Designing a nanobody against a DUF6916 protein

The target is a DUF6916 domain-containing protein from a Saprospiraceae bacterium.

Target sequence: MNIATFQELVGQEFKVTFSEEHEYMLTLAKVLEGNPIPELELEPYTLEFIGDVDSPVYSQGSFVVNHEKLGDMTLFLIPRQPDKNGIYYDCIVS

Starting nanobody, numbered sequentially: QVQLVETGGGLVQPGGSLRLSCTASGFTFDLFIMTWYRQAPGKQRELVAVINGDGSKANYTDSVRGRFTISRDNTKNMVYLQMNSLKPEDTAVYYCNVYGFDSWGQGTQVTVSS

A model of the two together, with the target as the first chain:
């Protein structure tokens, strides 16, 4: 799986299972290119997921994330500070 | 749950070699940057090596560059650290991890001593 695969899915919803009976639809809002951490000197990219502003904020962890075209993935999601648009989770991949 | 199990440590003489292995589970392995860290007694944990998801790019801390090689086998969910030309200053507990993950396994002890 590569960056282009996710870029084609920007704007689409992914089902994230945070825990038993706590599933939410998050939107893949952006795919951010480049090095988010300069000392790595690798070419990672960040998947930015956004949830409804009224949703609970979950701590970082690995969660099952589903999309119809990709199936189930287990992704490590890192929460960011929420804003007026929603609750953000970052997934750093390469 | 993310699980990372390090193996392959041991006692070796200076100039010797060891190969560490890390078995990973609980996440979609080939999407994530994998790391090796080490921690010597009384010192902070330090980054040793890093490898991208498909294994095509790697980087190393200066003290191990040219002696250590990180690799991965995405069909087996394994990360390796080949350690050559070992020195006493390489003595430490070695940990593998997913980049950004804030929890650590037990690690594997490497001791380089004559």
């Amino acid at each position: 799986m590569n960056i282009a695969t996710f870029q084609e899915l920007v704007g689409q919803e992914f089902k994230v299972t945070f825990s038993e009976e706590h599933e939410y639809m998050l939107t893949l809002a952006k795919v951010l290119e480049g090095n988010p951490i300069p000392e790595l000197e690798l070419e990672p990219y960040t998947l930015e997921f956004i949830g409804d502003v009224d949703s609970p904020v979950y701590s970082q962890g690995s969660f099952v994330v589903n999309h119809e075209k990709l199936g189930d993935m287990t992704l490590f999601l890192i929460p960011r500070q929420p804003d007026k648009n929603g609750i953000y989770y970052d997934c750093i991949v390469s | 749950q993310v699980q990372l199990v390090e193996t392959g440590g041991g006692l070796v003489q200076p100039g010797g070699s060891l190969r560490l292995s890390c078995t990973a589970s609980g996440f979609t392995f080939d999407l994530f940057i994998m790391t090796w860290y080490r921690q010597a007694p009384g010192k902070q944990r330090e980054l040793v090596a890093v490898i991208n998801g498909d294994g095509s790019k790697a980087n190393y801390t200066d003290s191990v560059r040219g002696r250590f090689t990180i690799s991965r086998d995405n069909t087996k969910n394994m990360v390796y650290l080949q350690m050559n030309s070992l020195k006493p200053e390489d003595t430490a507990v070695y940990y593998c991890n997913v980049y950004g993950f804030d929890s650590w396994g037990q690690g594997t002890q490497v001791t380089v001593s004559s």

All structures and binding effects described here come from computational prediction, not laboratory measurement.

1. Q: What happens on changing the binder's phenylalanine 27 to tyrosine, threonine 28 to leucine and phenylalanine 101 to tyrosine?
A: The combination is computed to be unfavorable, so the starting design remains the current lead. Thr28 in CDR1 hydrogen-bonds to the backbone of target Thr74, and Phe101 in CDR3 rests against target Phe76. The variant cannot be placed reliably, and no single replacement can be blamed.

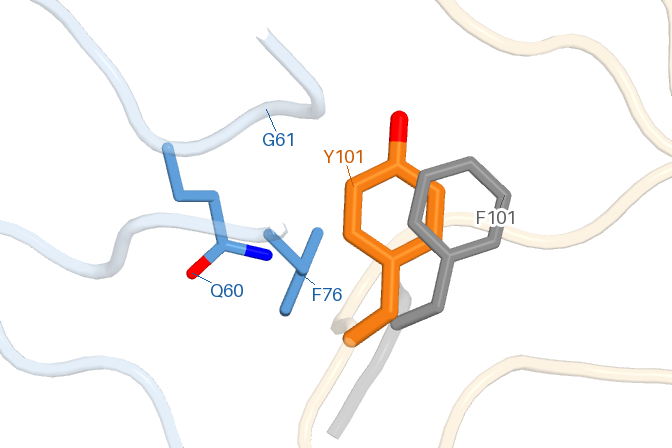
Phenylalanine 101 (gray) to tyrosine (orange), with target Gln60, Gly61 and Phe76 (blue). These views use one predicted model apiece and draw its polar contacts as dashes; the text counts only contacts that most of the models share.

2. Q: What about asparagine 52 to leucine, tyrosine 99 to serine and aspartate 102 to threonine?
A: A much weaker binder is expected, with no dependable pose. Asn52 and Asp102 only graze the target, whereas Tyr99 in CDR3 covers target Ile37, Leu40 and Ile92. Removing its ring from this hydrophobic patch is a plausible, unisolated cause.

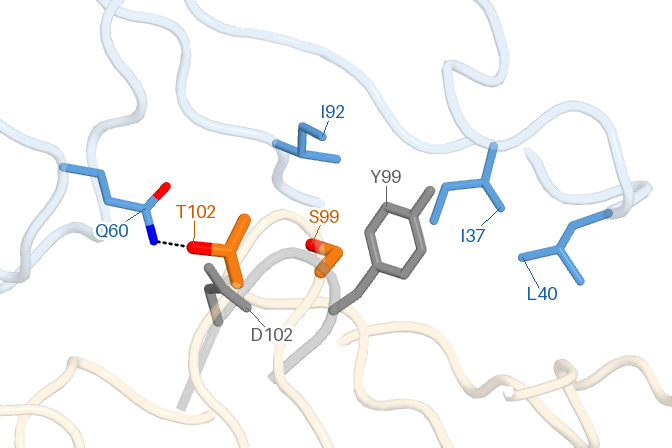
Tyrosine 99 to serine and aspartate 102 to threonine, with target Ile37, Leu40, Gln60 and Ile92.

3. Q: How do phenylalanine 27 to leucine, phenylalanine 32 to methionine and tyrosine 99 to asparagine fare?
A: Together they are computed to be strongly unfavorable. Phe32 in CDR1 nestles among target Leu75, Phe76, Cys91 and Val93. Losing its ring along with Tyr99's may strip away hydrophobic contact, though the variant's placement is uncertain.

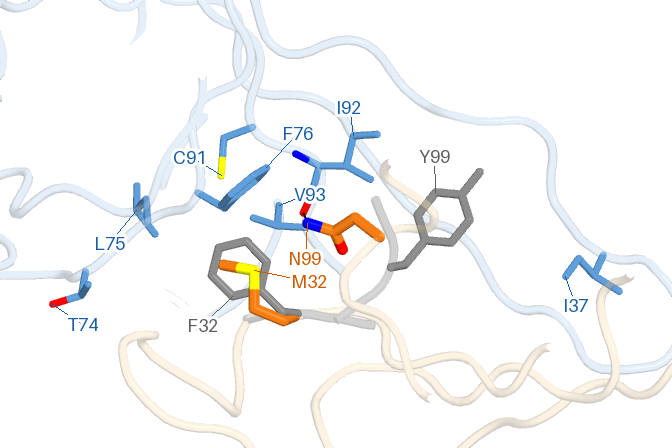
Phenylalanine 32 to methionine and tyrosine 99 to asparagine, with target residues including Ile37, Phe76 and Ile92.

4. Q: What does glycine 26 to aspartate do in CDR1?
A: It is computed to be favorable and is carried forward. Gly26's backbone hydrogen bond to target Ser62 gives way to a faint contact with target Thr74, while binder Val2, Phe27 and Val98 settle against target Phe76. The benefit may therefore be indirect, through a shift in how the binder sits.

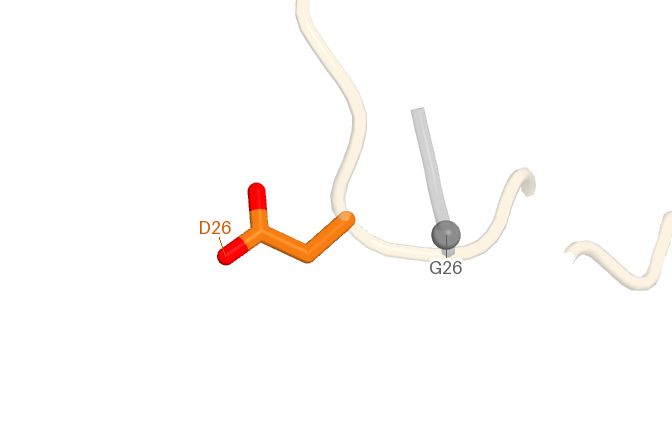
Glycine 26 to aspartate, with no target residue near enough to draw.

5. Q: What follows from phenylalanine 27 to tyrosine, asparagine 59 to isoleucine and valine 98 to isoleucine?
A: This variant is expected to be a much weaker binder. In the current lead, Phe27 and Val98 meet target Phe76, and Asn59 in CDR2 hydrogen-bonds to the target backbone at Glu39 and Leu40. Isoleucine's side chain cannot form such bonds, but without a trustworthy pose the cause stays open.

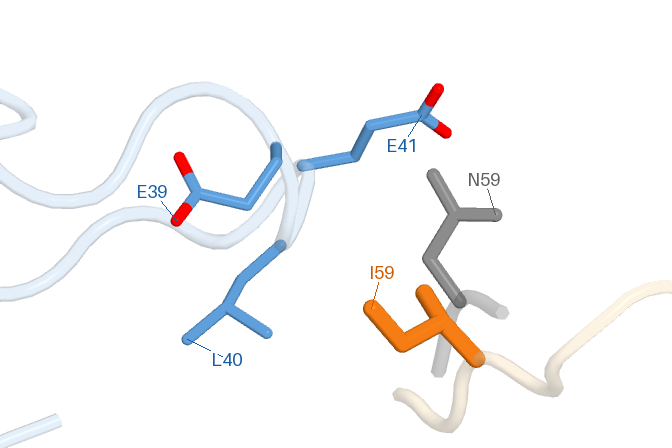
Asparagine 59 to isoleucine, with target Glu39, Leu40 and Glu41.

6. Q: How does lysine 57 to tyrosine in CDR2 fare?
A: It is computed to be strongly unfavorable, leaving no reliable pose. Lys57 lies against target Leu42 and, in the starting design, forms a salt bridge with target Glu43. A flexible, positive side chain probably suits this acidic loop better than a neutral ring.

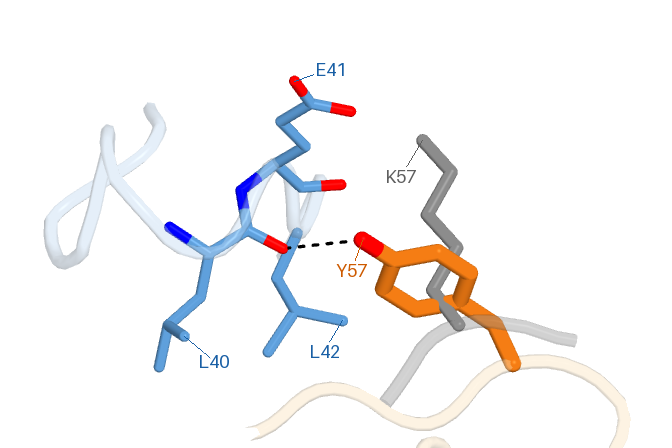
Lysine 57 to tyrosine, with target Leu40, Glu41 and Leu42.

7. Q: What about valine 50 to alanine in CDR2?
A: A stronger binder is expected, and it becomes the current lead. Valine presses on target Leu40 and Leu42, which alanine hardly reaches. Meanwhile, binder Lys57 regains its salt bridge to target Glu43, and binder Tyr99 its contact with target Ile92. The smaller residue may let its neighbors fit better.

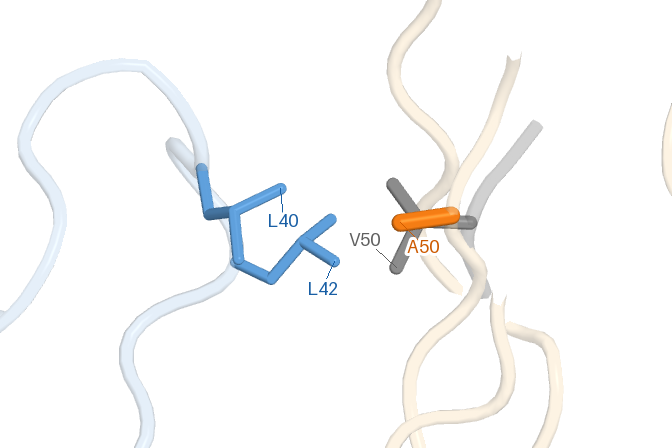
Valine 50 to alanine, with target Leu40 and Leu42.

8. Q: What does leucine 31 to asparagine do in CDR1?
A: The replacement is computed to be highly unfavorable, and the complex becomes uncertain. Leu31 shares a backbone-to-backbone hydrogen bond with target Ser94. Asparagine could make that bond too, so this contact does not explain the result.

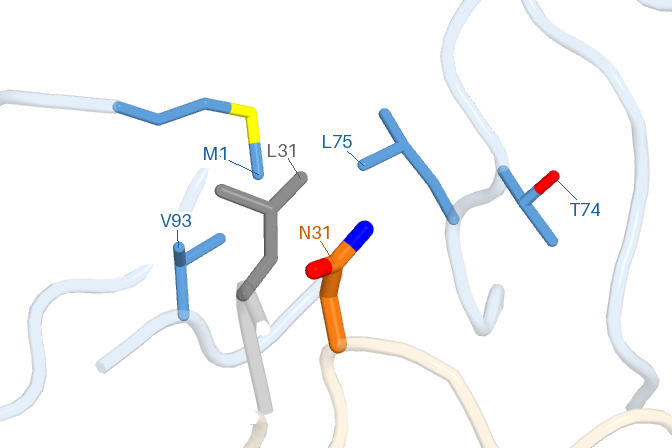
Leucine 31 to asparagine, with target Met1, Thr74, Leu75 and Val93.

9. Q: How do isoleucine 33 to valine, tyrosine 99 to phenylalanine and phenylalanine 101 to methionine fare?
A: The result is expected to be a much stronger binder, and all three are kept. Val33 in CDR1 eases away from target Leu42, Pro44 and Ser94. Phe99 retains target Ile37 and Ile92 while trading Leu40 for Pro36, and Met101 retains target Phe76 but no longer leans on Gln60. Binder Gln1 gains a backbone hydrogen bond to target Ser62. Reduced bulk may improve the fit, but no replacement earns the credit alone.

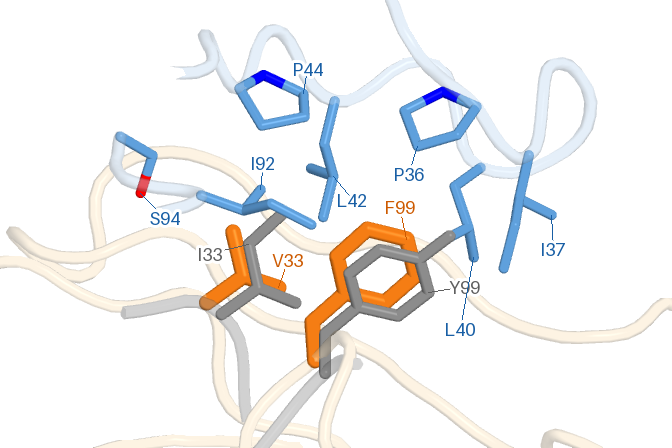
Tyrosine 99 to phenylalanine and isoleucine 33 to valine, with target residues including Pro36, Ile37, Leu42 and Ile92.

10. Q: What follows from threonine 28 to arginine, valine 33 to leucine and serine 103 to tyrosine?
A: This step is computed to be strongly unfavorable. Leu33 reaches target Leu40, Leu42 and Ser94, Tyr103 meets target Phe76, and Arg28 meets target Met73. However, position 28 keeps only its backbone-to-backbone bond with target Thr74, and binder Gln1 loses its hold on target Gly61 and Ser62. Added bulk may create contacts at the expense of better ones.

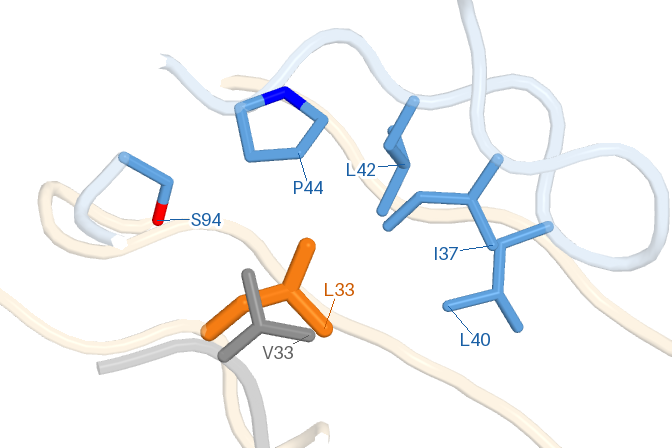
Valine 33 to leucine, with target Ile37, Leu40, Leu42, Pro44 and Ser94.

11. Q: What does phenylalanine 99 to tyrosine do alone?
A: It is computed to be about neutral, and Phe99 stays. Both rings cover target Ile37 and Ile92, although tyrosine gives up Pro36. The ring seems to matter more than the hydroxyl, so this position alone probably does not explain step 9.

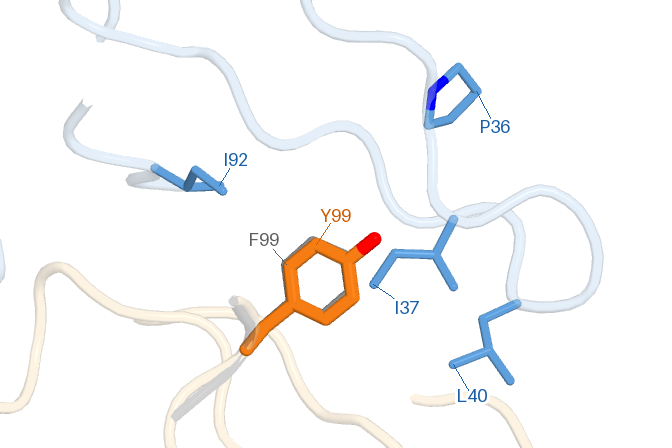
Phenylalanine 99 to tyrosine, with target Pro36, Ile37, Leu40 and Ile92.

12. Q: What about methionine 101 to arginine?
A: Predicted binding is essentially unchanged, and Met101 stays. Arginine also lies against target Phe76, perhaps using its hydrocarbon stem much as methionine does. A new backbone hydrogen bond from binder Asp102 to target Gln60 brings no evident advantage.

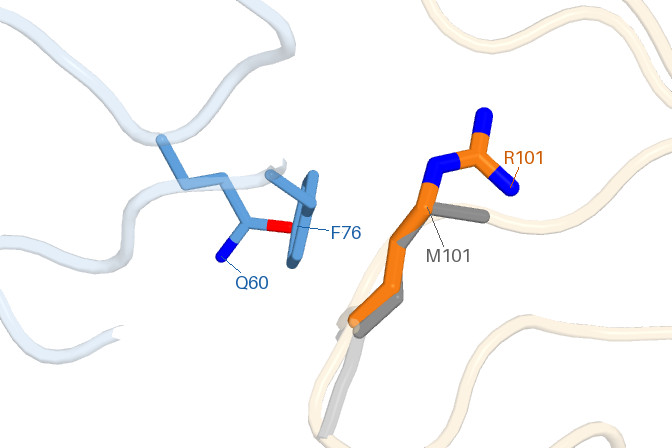
Methionine 101 to arginine, with target Gln60 and Phe76.

13. Q: How does threonine 28 to serine fare?
A: A comparable binder is expected, and the current lead stands. Serine preserves the hydrogen bonding to the backbone of target Thr74. Both residues carry a hydroxyl, and threonine's extra methyl group appears dispensable.

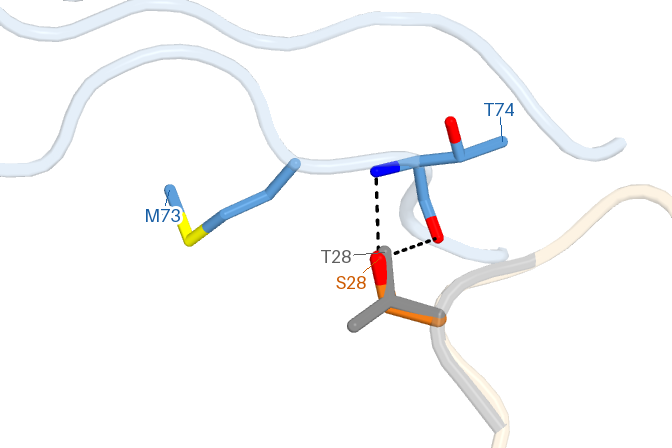
Threonine 28 to serine, with target Met73 and Thr74.

14. Q: What does phenylalanine 32 to arginine do?
A: It is computed to be highly unfavorable, with no credible placement. In the current lead, Phe32 sits among target Leu75, Phe76, Cys91, Ile92 and Val93. Burying a charge against these nonpolar strand residues is probably costly.

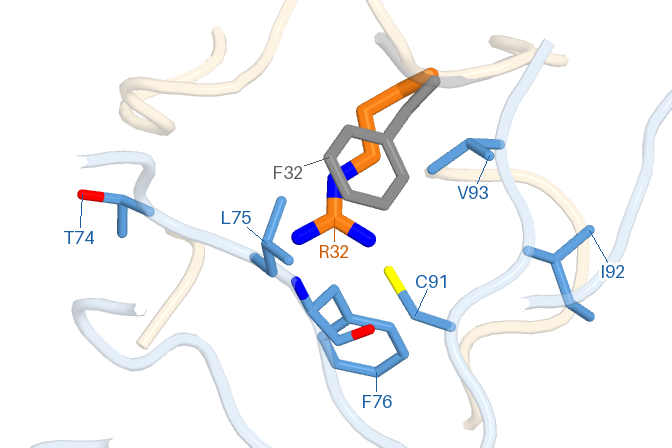
Phenylalanine 32 to arginine, overlaid on the earlier design's pose, with target residues including Leu75, Phe76 and Val93.

15. Q: What about asparagine 59 to tryptophan?
A: This design is expected to be a much weaker binder. Tryptophan still touches target Leu40 and hydrogen-bonds to the backbone of target Glu39, but the bond to Leu40's backbone disappears. A compact amide, able to both donate and accept hydrogen bonds, seems better matched to this loop.

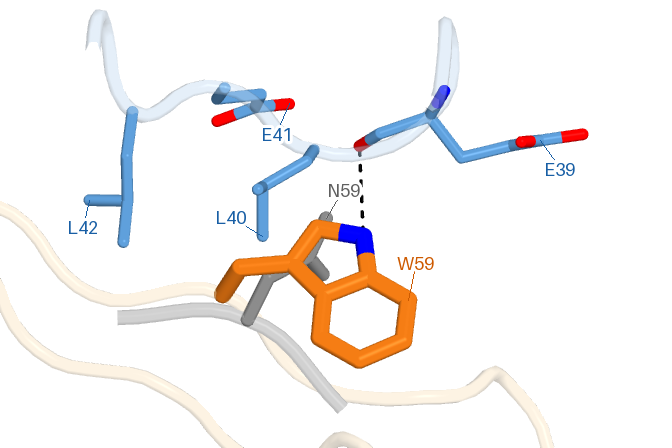
Asparagine 59 to tryptophan, with target Glu39, Leu40, Glu41 and Leu42.

16. Q: How does phenylalanine 32 to isoleucine fare?
A: It is computed to be strongly unfavorable, and its pose is unresolved. Since both a charged and a nonpolar substitute do poorly, the target surface around Phe76 and Val93 probably needs the ring's size and flat shape as well as its hydrophobicity.

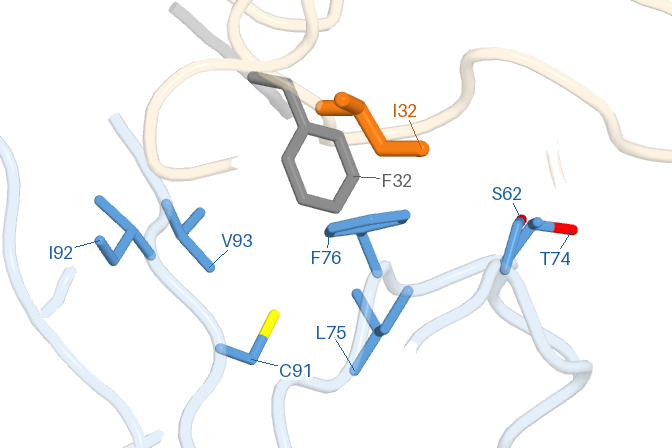
Phenylalanine 32 to isoleucine, with target residues including Leu75, Phe76, Cys91 and Val93.

17. Q: What does alanine 50 to valine do?
A: A weaker binder is expected, so Ala50 stays. Valine restores close contact with target Leu40 and Leu42. In agreement with step 7, this suggests that filling the space hinders the wider fit.

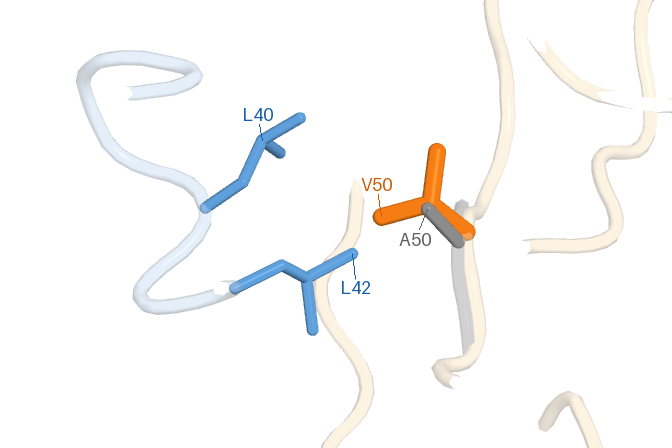
Alanine 50 to valine, with target Leu40 and Leu42.

The best design comes from step 9 and is expected to be a much stronger binder than the start, with a confidently predicted interface. It carries glycine 26 to aspartate, isoleucine 33 to valine, valine 50 to alanine, tyrosine 99 to phenylalanine and phenylalanine 101 to methionine.

Final sequence: QVQLVETGGGLVQPGGSLRLSCTASDFTFDLFVMTWYRQAPGKQRELVAAINGDGSKANYTDSVRGRFTISRDNTKNMVYLQMNSLKPEDTAVYYCNVFGMDSWGQGTQVTVSS

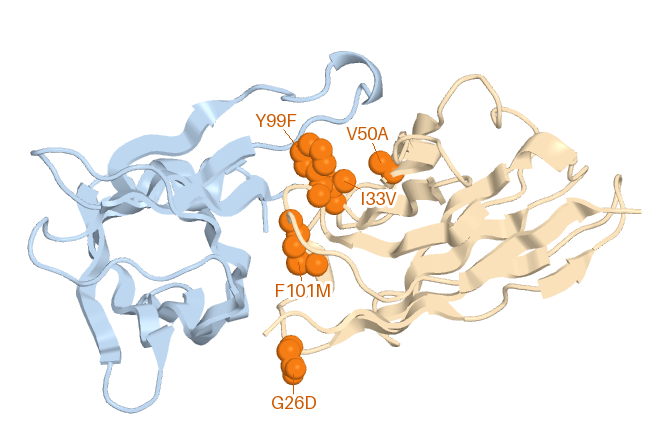
The whole final complex, with the target pale blue, the binder pale orange and side chains that differ from the start as orange spheres.

For this target, the predictions favor aromatic anchors on the binder: phenylalanine at 32 against the hydrophobic strands, and phenylalanine or tyrosine at 99 against target Ile37 and Ile92. Around these, they favor threonine or serine at 28 and asparagine at 59 to bond with the target backbone, lysine at 57 beside target Glu43, leucine at 31, and aspartate over glycine at 26. Binder Gln1, Val2 and Asp26 hold target Ser62 through backbone hydrogen bonds, while position 101 accepts methionine or arginine against target Phe76.

Facing target Leu40 and Leu42, the predictions prefer less bulk: alanine at 50 and possibly valine at 33. They argue against removing the anchoring rings, placing large aromatics at 57 or 59, putting asparagine at 31, or enlarging a side chain merely to add contact.